# Mutating a minibinder against a staphylococcal sugar-phosphate isomerase

The target was an RpiB/LacA/LacB family sugar-phosphate isomerase from Staphylococcus.

Target sequence: MKLYLNATTKGQALKEKLLSFLVAKGHDVVDLTSSEDGDDVFKVTQQTVMKIQSDLESKAIIVDDYGIAPFIIANKYKHIICASVSDEQSSKMTRRHNNTNIIVLGSEIIGATLVQNCADAFFKADYDAGRHQIRIDMLNHMC

Starting minibinder sequence: SEEEEEEDKIFIRMALQHAEKAKEAAEAEGDESKAALFDEFIKVLAELLSNPDFDDSELRQRLLQILNQL

In silico complex, binder last:
Amino acid sequence: MKLYLNATTKGQALKEKLLSFLVAKGHDVVDLTSSEDGDDVFKVTQQTVMKIQSDLESKAIIVDDYGIAPFIIANKYKHIICASVSDEQSSKMTRRHNNTNIIVLGSEIIGATLVQNCADAFFKADYDAGRHQIRIDMLNHMC
Amino acid sequence: SEEEEEEDKIFIRMALQHAEKAKEAAEAEGDESKAALFDEFIKVLAELLSNPDFDDSELRQRLLQILNQL
Repeated sequence: MKLYLNATTKGQALKEKLLSFLVAKGHDVVDLTSSEDGDDVFKVTQQTVMKIQSDLESKAIIVDDYGIAPFIIANKYKHIICASVSDEQSSKMTRRHNNTNIIVLGSEIIGATLVQNCADAFFKADYDAGRHQIRIDMLNHMC
Repeated sequence: SEEEEEEDKIFIRMALQHAEKAKEAAEAEGDESKAALFDEFIKVLAELLSNPDFDDSELRQRLLQILNQL
């Protein structure tokens, strides 16, 4: 599964740490960050969205200082479900329950260690539609 | 549709929660200009949520203007 990583200029320092961490964890990460576009949150978000729209099985993370603008912008695009997350459990559950394909991380909202855990949990989690269906069927048969 | 409008309102409420956390973080860092910008953003989102005309173009233009500063 391909993982796209992007950042605004304000999120760049945290993005570098996160990139190193995700590569070390064995994720197939593609860094989309451009020094020319990093001050334009609309371009950063649009470029990330276009990658996801061309490969709907892929996932992405956008790093910003607070993450509000990319969160709002990304959700205006077709086929995009973007969540703003601040802890590991929320990252896991948003992927499993909402089929989220983009998360936004705010360097001013959460610390670098929590960001790494959120990213790892997001990329490891699968959409749980099949698991929910299997469990419901099993419960109906047992009762 | 009522279903689409309800989903948009849920999204705006999530954006409000996120913006309130961002305002608190900016205040904790002493970044008064960012805290003020988030405070204005919260007010615009709240007004949009309570407005009978959810498609109010003036409120949406103010929202876009603030987003360009975030």

All structures and outcomes here were computed rather than measured, so real binding may differ.

## Helix 1 against target Y66 to N75, and the binder's loops

The first step combined A15Y, H18Y, A26F and L64I, and was predicted to impair binding. On binder helix 1, A15 had rested on target I72 and A26 on target Y66, while H18 had hydrogen-bonded to the target's S84 and Y66 backbone. On helix 3, L64 had covered target F42. The variant could not be placed reliably, perhaps because three larger rings crowded one helix face, and the starting sequence remained the working design.

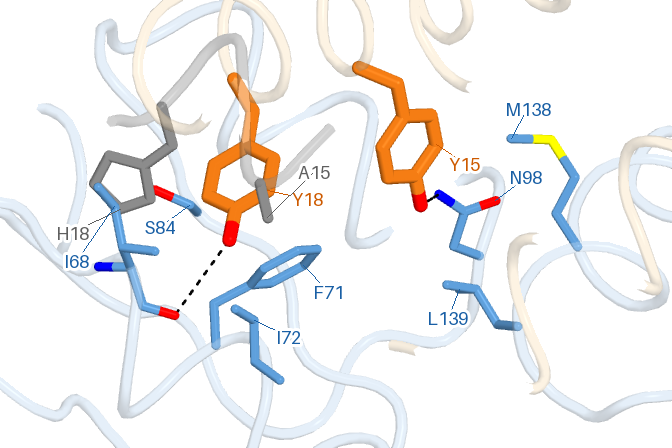
Binder mutations H18Y and A15Y near target I68, F71, I72 and S84, with old side chains in gray, new ones in orange and target residues in blue. In every panel, a dashed line is a polar contact in that particular model; the text goes by what most predictions agree on, which may be fewer bonds.

D55E, alone in a binder loop, was also predicted to impair binding. The aspartate had made no lasting contact with the target, so the contacts did not explain why the complex became uncertain.

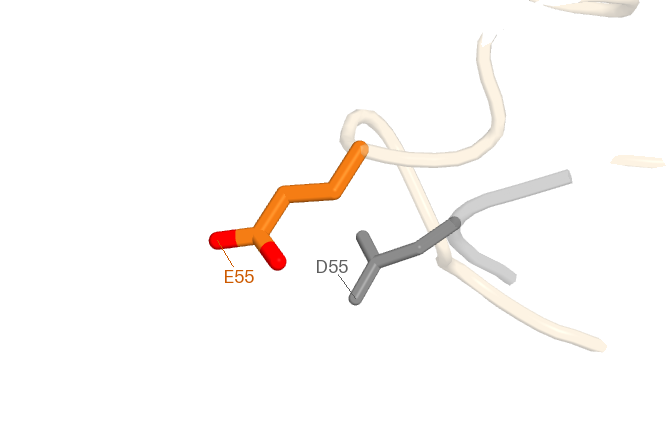
Binder mutation D55E, with no target residue near enough to draw.

Pairing F11V with M14Q on helix 1 impaired predicted binding. Binder F11 had lain against target F71, I72 and N75, and binder M14 against F71. Both replacements offered less hydrophobic surface, but with no dependable model of the complex, neither could be blamed individually.

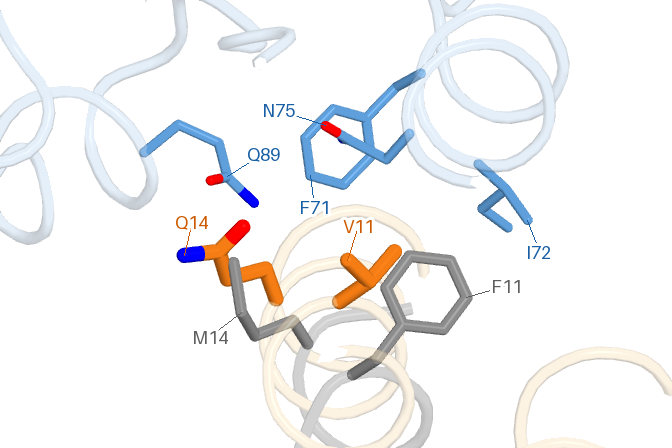
Binder mutations F11V and M14Q beside target F71, I72 and N75.

For H18T by itself, the prediction was impaired binding. Besides making its hydrogen bonds, the histidine had fitted against target G67, I68 and S84. The variant found no convincing position, possibly because threonine, short and branched, could not fill that space.

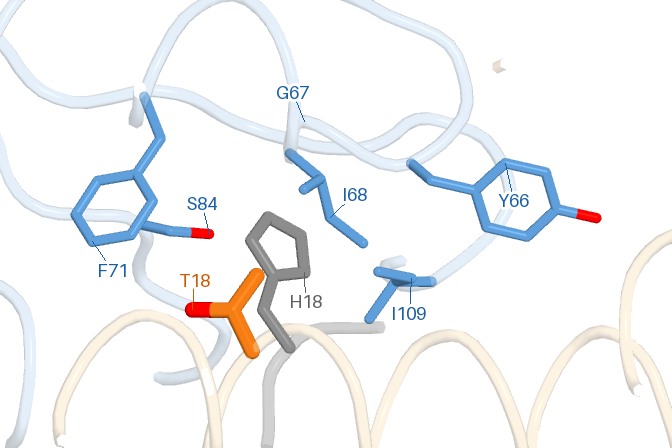
Binder mutation H18T among target Y66, G67, I68, F71 and S84.

A25P was expected to impair binding too. Binder A25 had only grazed target Y66 and E108, yet the variant's placement was unreliable. Proline lacks the backbone NH that a helix uses for hydrogen bonding, so a distorted helix 1 was a plausible cause.

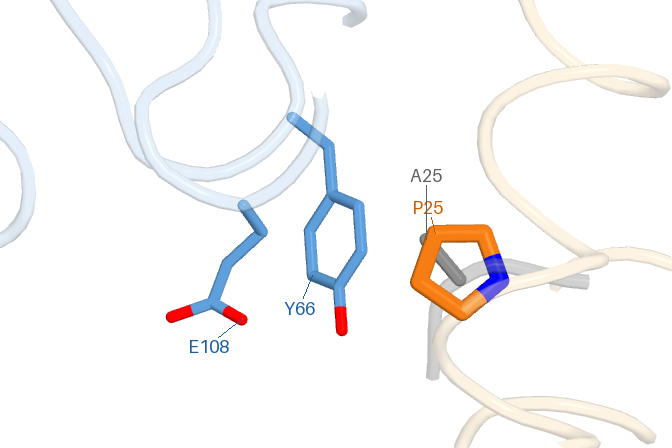
Binder mutation A25P next to target Y66 and E108.

Trimming the binder's C-terminal residue with L70A impaired modelled binding. The leucine had touched target I68, and its backbone had hydrogen-bonded to target K10. Alanine could in principle keep that bond, so lost side-chain packing may have mattered here, though no trustworthy complex emerged to confirm it.

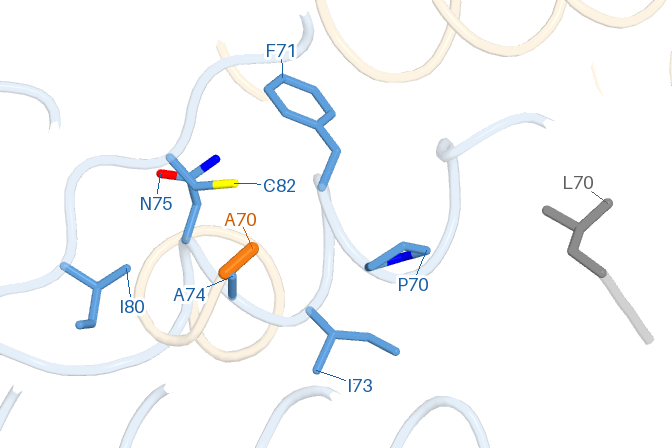
Binder mutation L70A overlaid on the earlier design's pose, with target P70, F71, I73 and N75.

## Around target I68, F71 and F42

The next step brought in M14Q, H18M, F41L and R60M, which together were predicted to improve binding greatly. Binder M18 gave up the histidine's hydrogen bonds and nestled among target I68, F71 and S84, suggesting that a flexible, nonpolar side chain suited this largely hydrophobic patch. Binder Q14 kept the contact with target F71.

On helix 2, L41 only brushed target I68, where phenylalanine had engaged both I68 and I72. Binder M60 on helix 3, like the arginine before it, had no consistent partner, and binder L70 lost its packing against target I68. Although M18 offered the most obvious explanation, no mutation was isolated. All four were carried into the new working design.

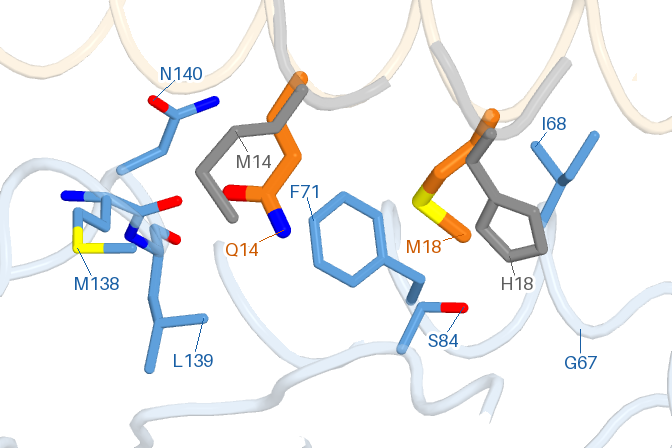
Binder mutations H18M and M14Q with target G67, I68, F71 and S84.

A15H, A25S, E29D and F38E together severely impaired predicted binding. Binder A15 had sat against target I72, and F38 on helix 2 against target Y66 and I68. Binder A25 had made only glancing contacts, and E29 lay near the similarly charged target E108. No credible complex formed, plausibly because a bulkier polar ring and a carboxylate were poor partners for a hydrophobic surface.

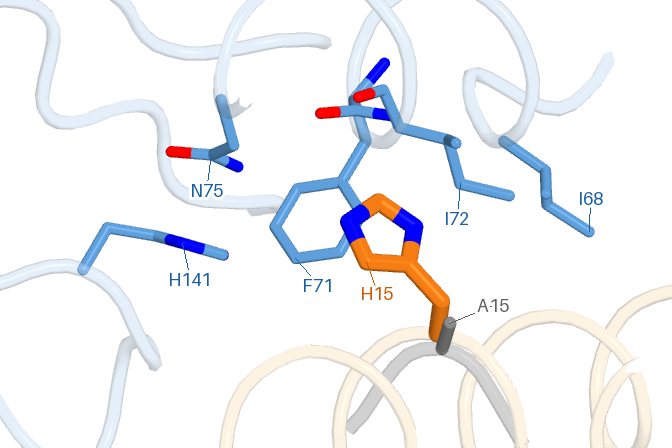
Binder mutation A15H superimposed on the earlier design's pose, near target I68, F71, I72 and N75.

The combination of K21A, A22M, E29A and F38Y was likewise predicted to impair binding sharply. Binder K21 had skimmed target I109, while A22 and F38 had both leaned on target Y66. Enlarging those two may have crowded the tyrosine, outweighing any relief from removing the negative charge near target E108. The variant's position was too uncertain to check this.

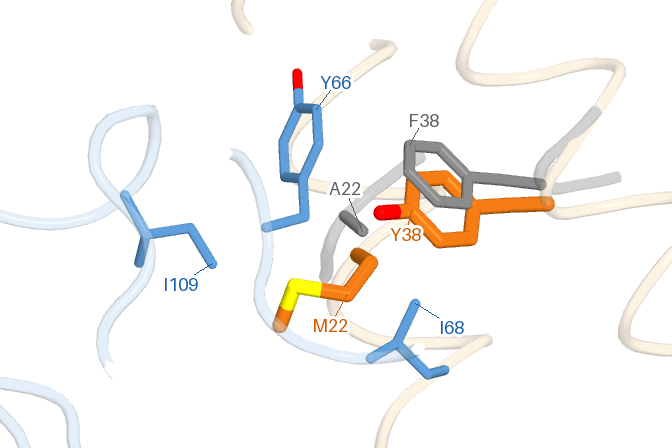
Binder mutations A22M and F38Y around target Y66, I68 and I109.

With I10M, A25S, F38R and L67D, modelled binding was again heavily impaired. Binder I10 and A25 had offered little or no contact, but F38 had covered target Y66 and I68, and L67 on helix 3 had met target F42, A69 and I72. Burying charges at both hydrophobic sites would be costly, which may explain why no clear binding mode appeared.

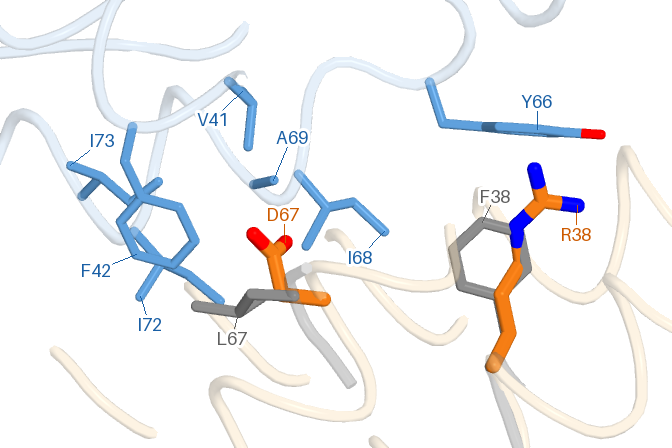
Binder mutations L67D and F38R laid onto the earlier design's pose, with target F42, Y66, I68, A69 and I72.

A step combining E7D, K34E, L67F and N68D was predicted to impair binding. On helix 2, K34 had formed a salt bridge with target D65. Glutamate put a like charge there instead, although it hydrogen-bonded to target Y66. Binder D68 lost the asparagine's contact with target F42, and D7 scarcely reached target R135. Binder F67 kept the leucine's partners and added target I73, and binder F54 picked up target K76, but the extra packing apparently did not compensate.

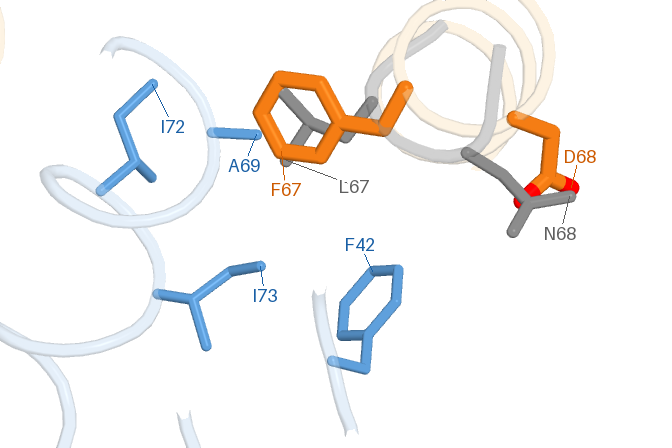
Binder mutations L67F and N68D facing target F42, A69, I72 and I73.

## The edge at target Y66, E88 and E108

A25H with D55E was predicted to improve binding, and both joined the working design. Where alanine had hardly reached the target, binder H25 packed against target Y66 and E108 and hydrogen-bonded to Y66. Binder E55 still had no steady partner, and that mutation alone had been unfavorable in the starting sequence. The histidine, offering both a ring and polar atoms, was therefore the likelier contributor, though it was never tried alone.

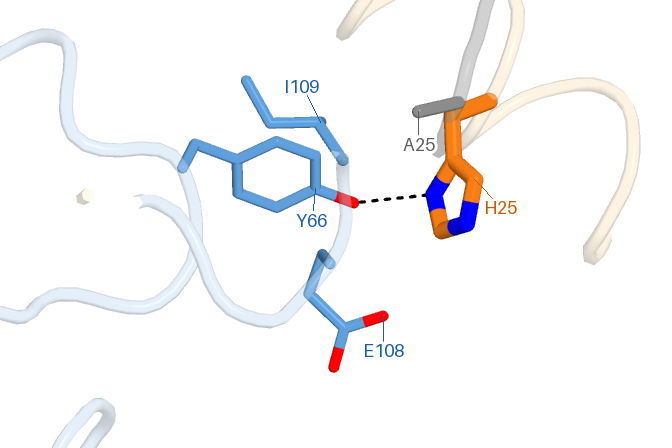
Binder mutation A25H beside target Y66, E108 and I109.

Adding K21E and F38M impaired predicted binding. Binder K21 had by then formed a salt bridge with target E88, which the charge reversal removed. Binder M38 still contacted target Y66 and I68, and M18 gained target G67. Either the lost charge pair or the missing aromatic ring could have been responsible.

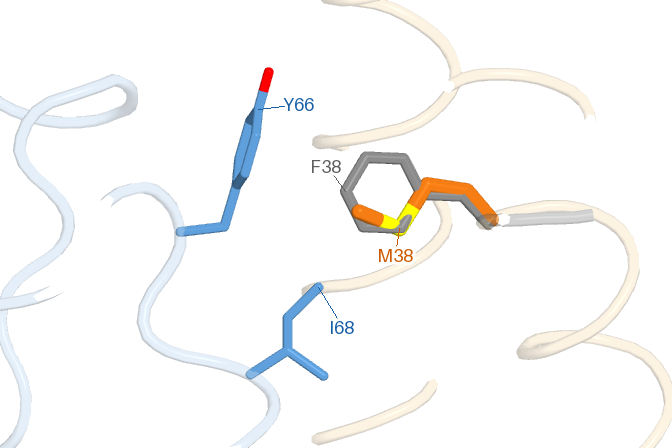
Binder mutation F38M against target Y66 and I68.

## Target F71 and the charged rim

F11V, this time alone, was predicted to improve binding and entered the working design. The phenylalanine had contacted target F71, I72, N75 and K76, whereas valine kept just F71 and N75. The contacts did not readily explain the gain, though a compact side chain may have let helix 1 settle more comfortably. The same mutation, paired with M14Q, had been unfavorable in the starting sequence, so its value seemed to depend on the surrounding residues.

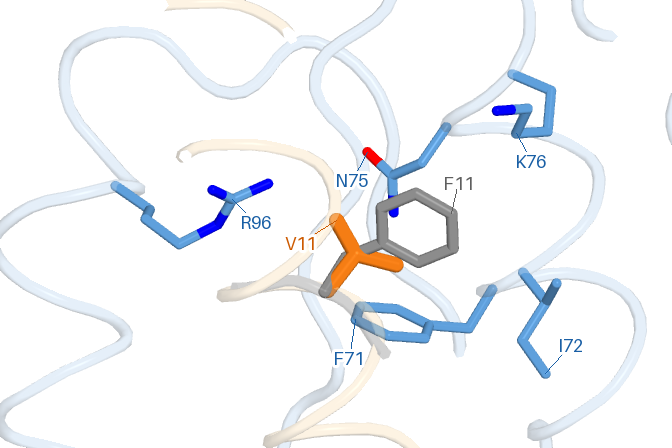
Binder mutation F11V near target F71, I72, N75, K76 and R96.

D8P and K34H came next and were expected to impair binding. Binder D8 lost its salt bridge to target K76, binder K34 lost its bridge to target D65, and neither replacement found a lasting contact. The pairing of binder E7 with target R96 also disappeared, perhaps because proline disturbed the start of helix 1.

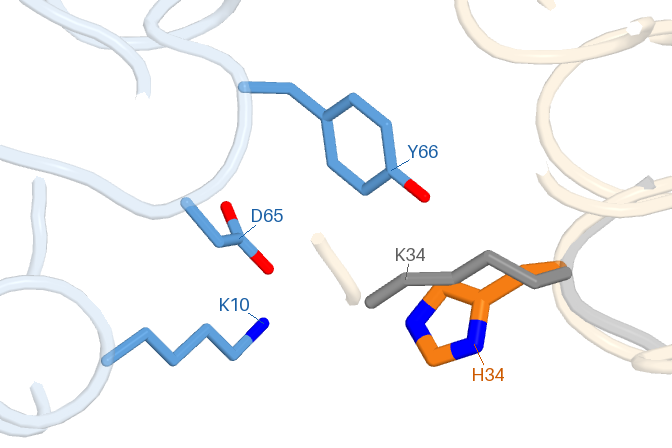
Binder mutation K34H with target K10, D65 and Y66.

For M18W, A19V, L67M and L70D, the prediction was greatly impaired binding. Binder M18 had occupied the space among target I68, F71 and S84, with A19 just grazing I68. Binder L67 had rested on target F42, A69 and I72, and L70 had bonded to target K10 through its backbone. Tryptophan and valine may have overfilled the space near I68, but the variant could not be positioned with confidence and the cause stayed unresolved.

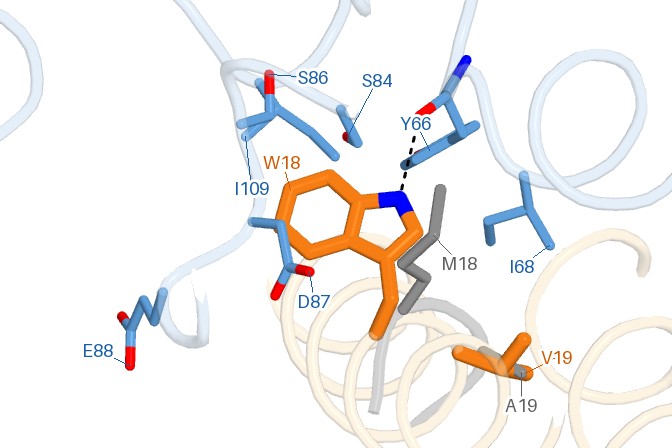
Binder mutations M18W and A19V near target Y66, I68, S84 and E88.

V11Y together with L70I was predicted to impair binding, leaving the working design unchanged. Binder Y11 retained target N75 but lost F71, and the bridge from binder E7 to target R96 broke. Binder I70 kept the backbone bond to target K10 and added contacts with target I68 and A69. The losses clustered around the tyrosine, hinting again that a large ring fitted poorly there in this background.

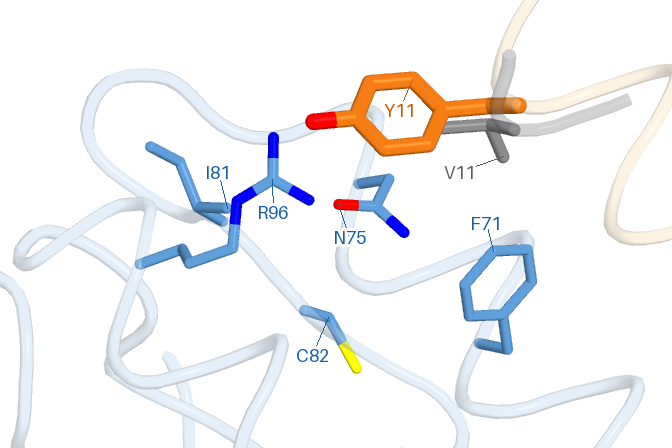
Binder mutation V11Y beside target F71, N75 and R96.

## The whole interface

The best design carried F11V, M14Q, H18M, A25H, F41L, D55E and R60M. Together these were predicted to improve binding greatly over the start, with a confidently modelled interface.

Final sequence: SEEEEEEDKIVIRQALQMAEKAKEHAEAEGDESKAALFDELIKVLAELLSNPDFEDSELMQRLLQILNQL

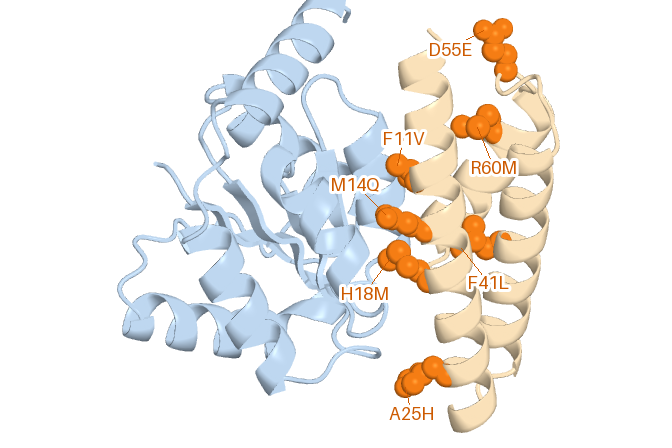
The final complex, with the target in pale blue, the binder in pale orange and side chains that differ from the start as orange spheres.

The predictions favored a closely fitted, mostly nonpolar face over target Y66, I68, F71 and I72. On the binder, that meant compact valine at 11, small alanines at 15 and 22, flexible methionine at 18 and phenylalanine at 38, with L64, L67 and N68 covering target F42. At the edge they favored a hydrogen-bonding histidine at 25, which reached target Y66 and the backbone of E108. Complementary charges completed the interface, with binder E7, D8, K21 and K34 paired to target R96, K76, E88 and D65, respectively.

The predictions disfavored proline in helix 1 and threonine at binder position 18. On the less direct evidence of combined mutations, they also argued against extra bulk at 15 and 22, large aromatics at 18, charges at 38 and 67, and reversing the charge of either interface lysine, K21 or K34.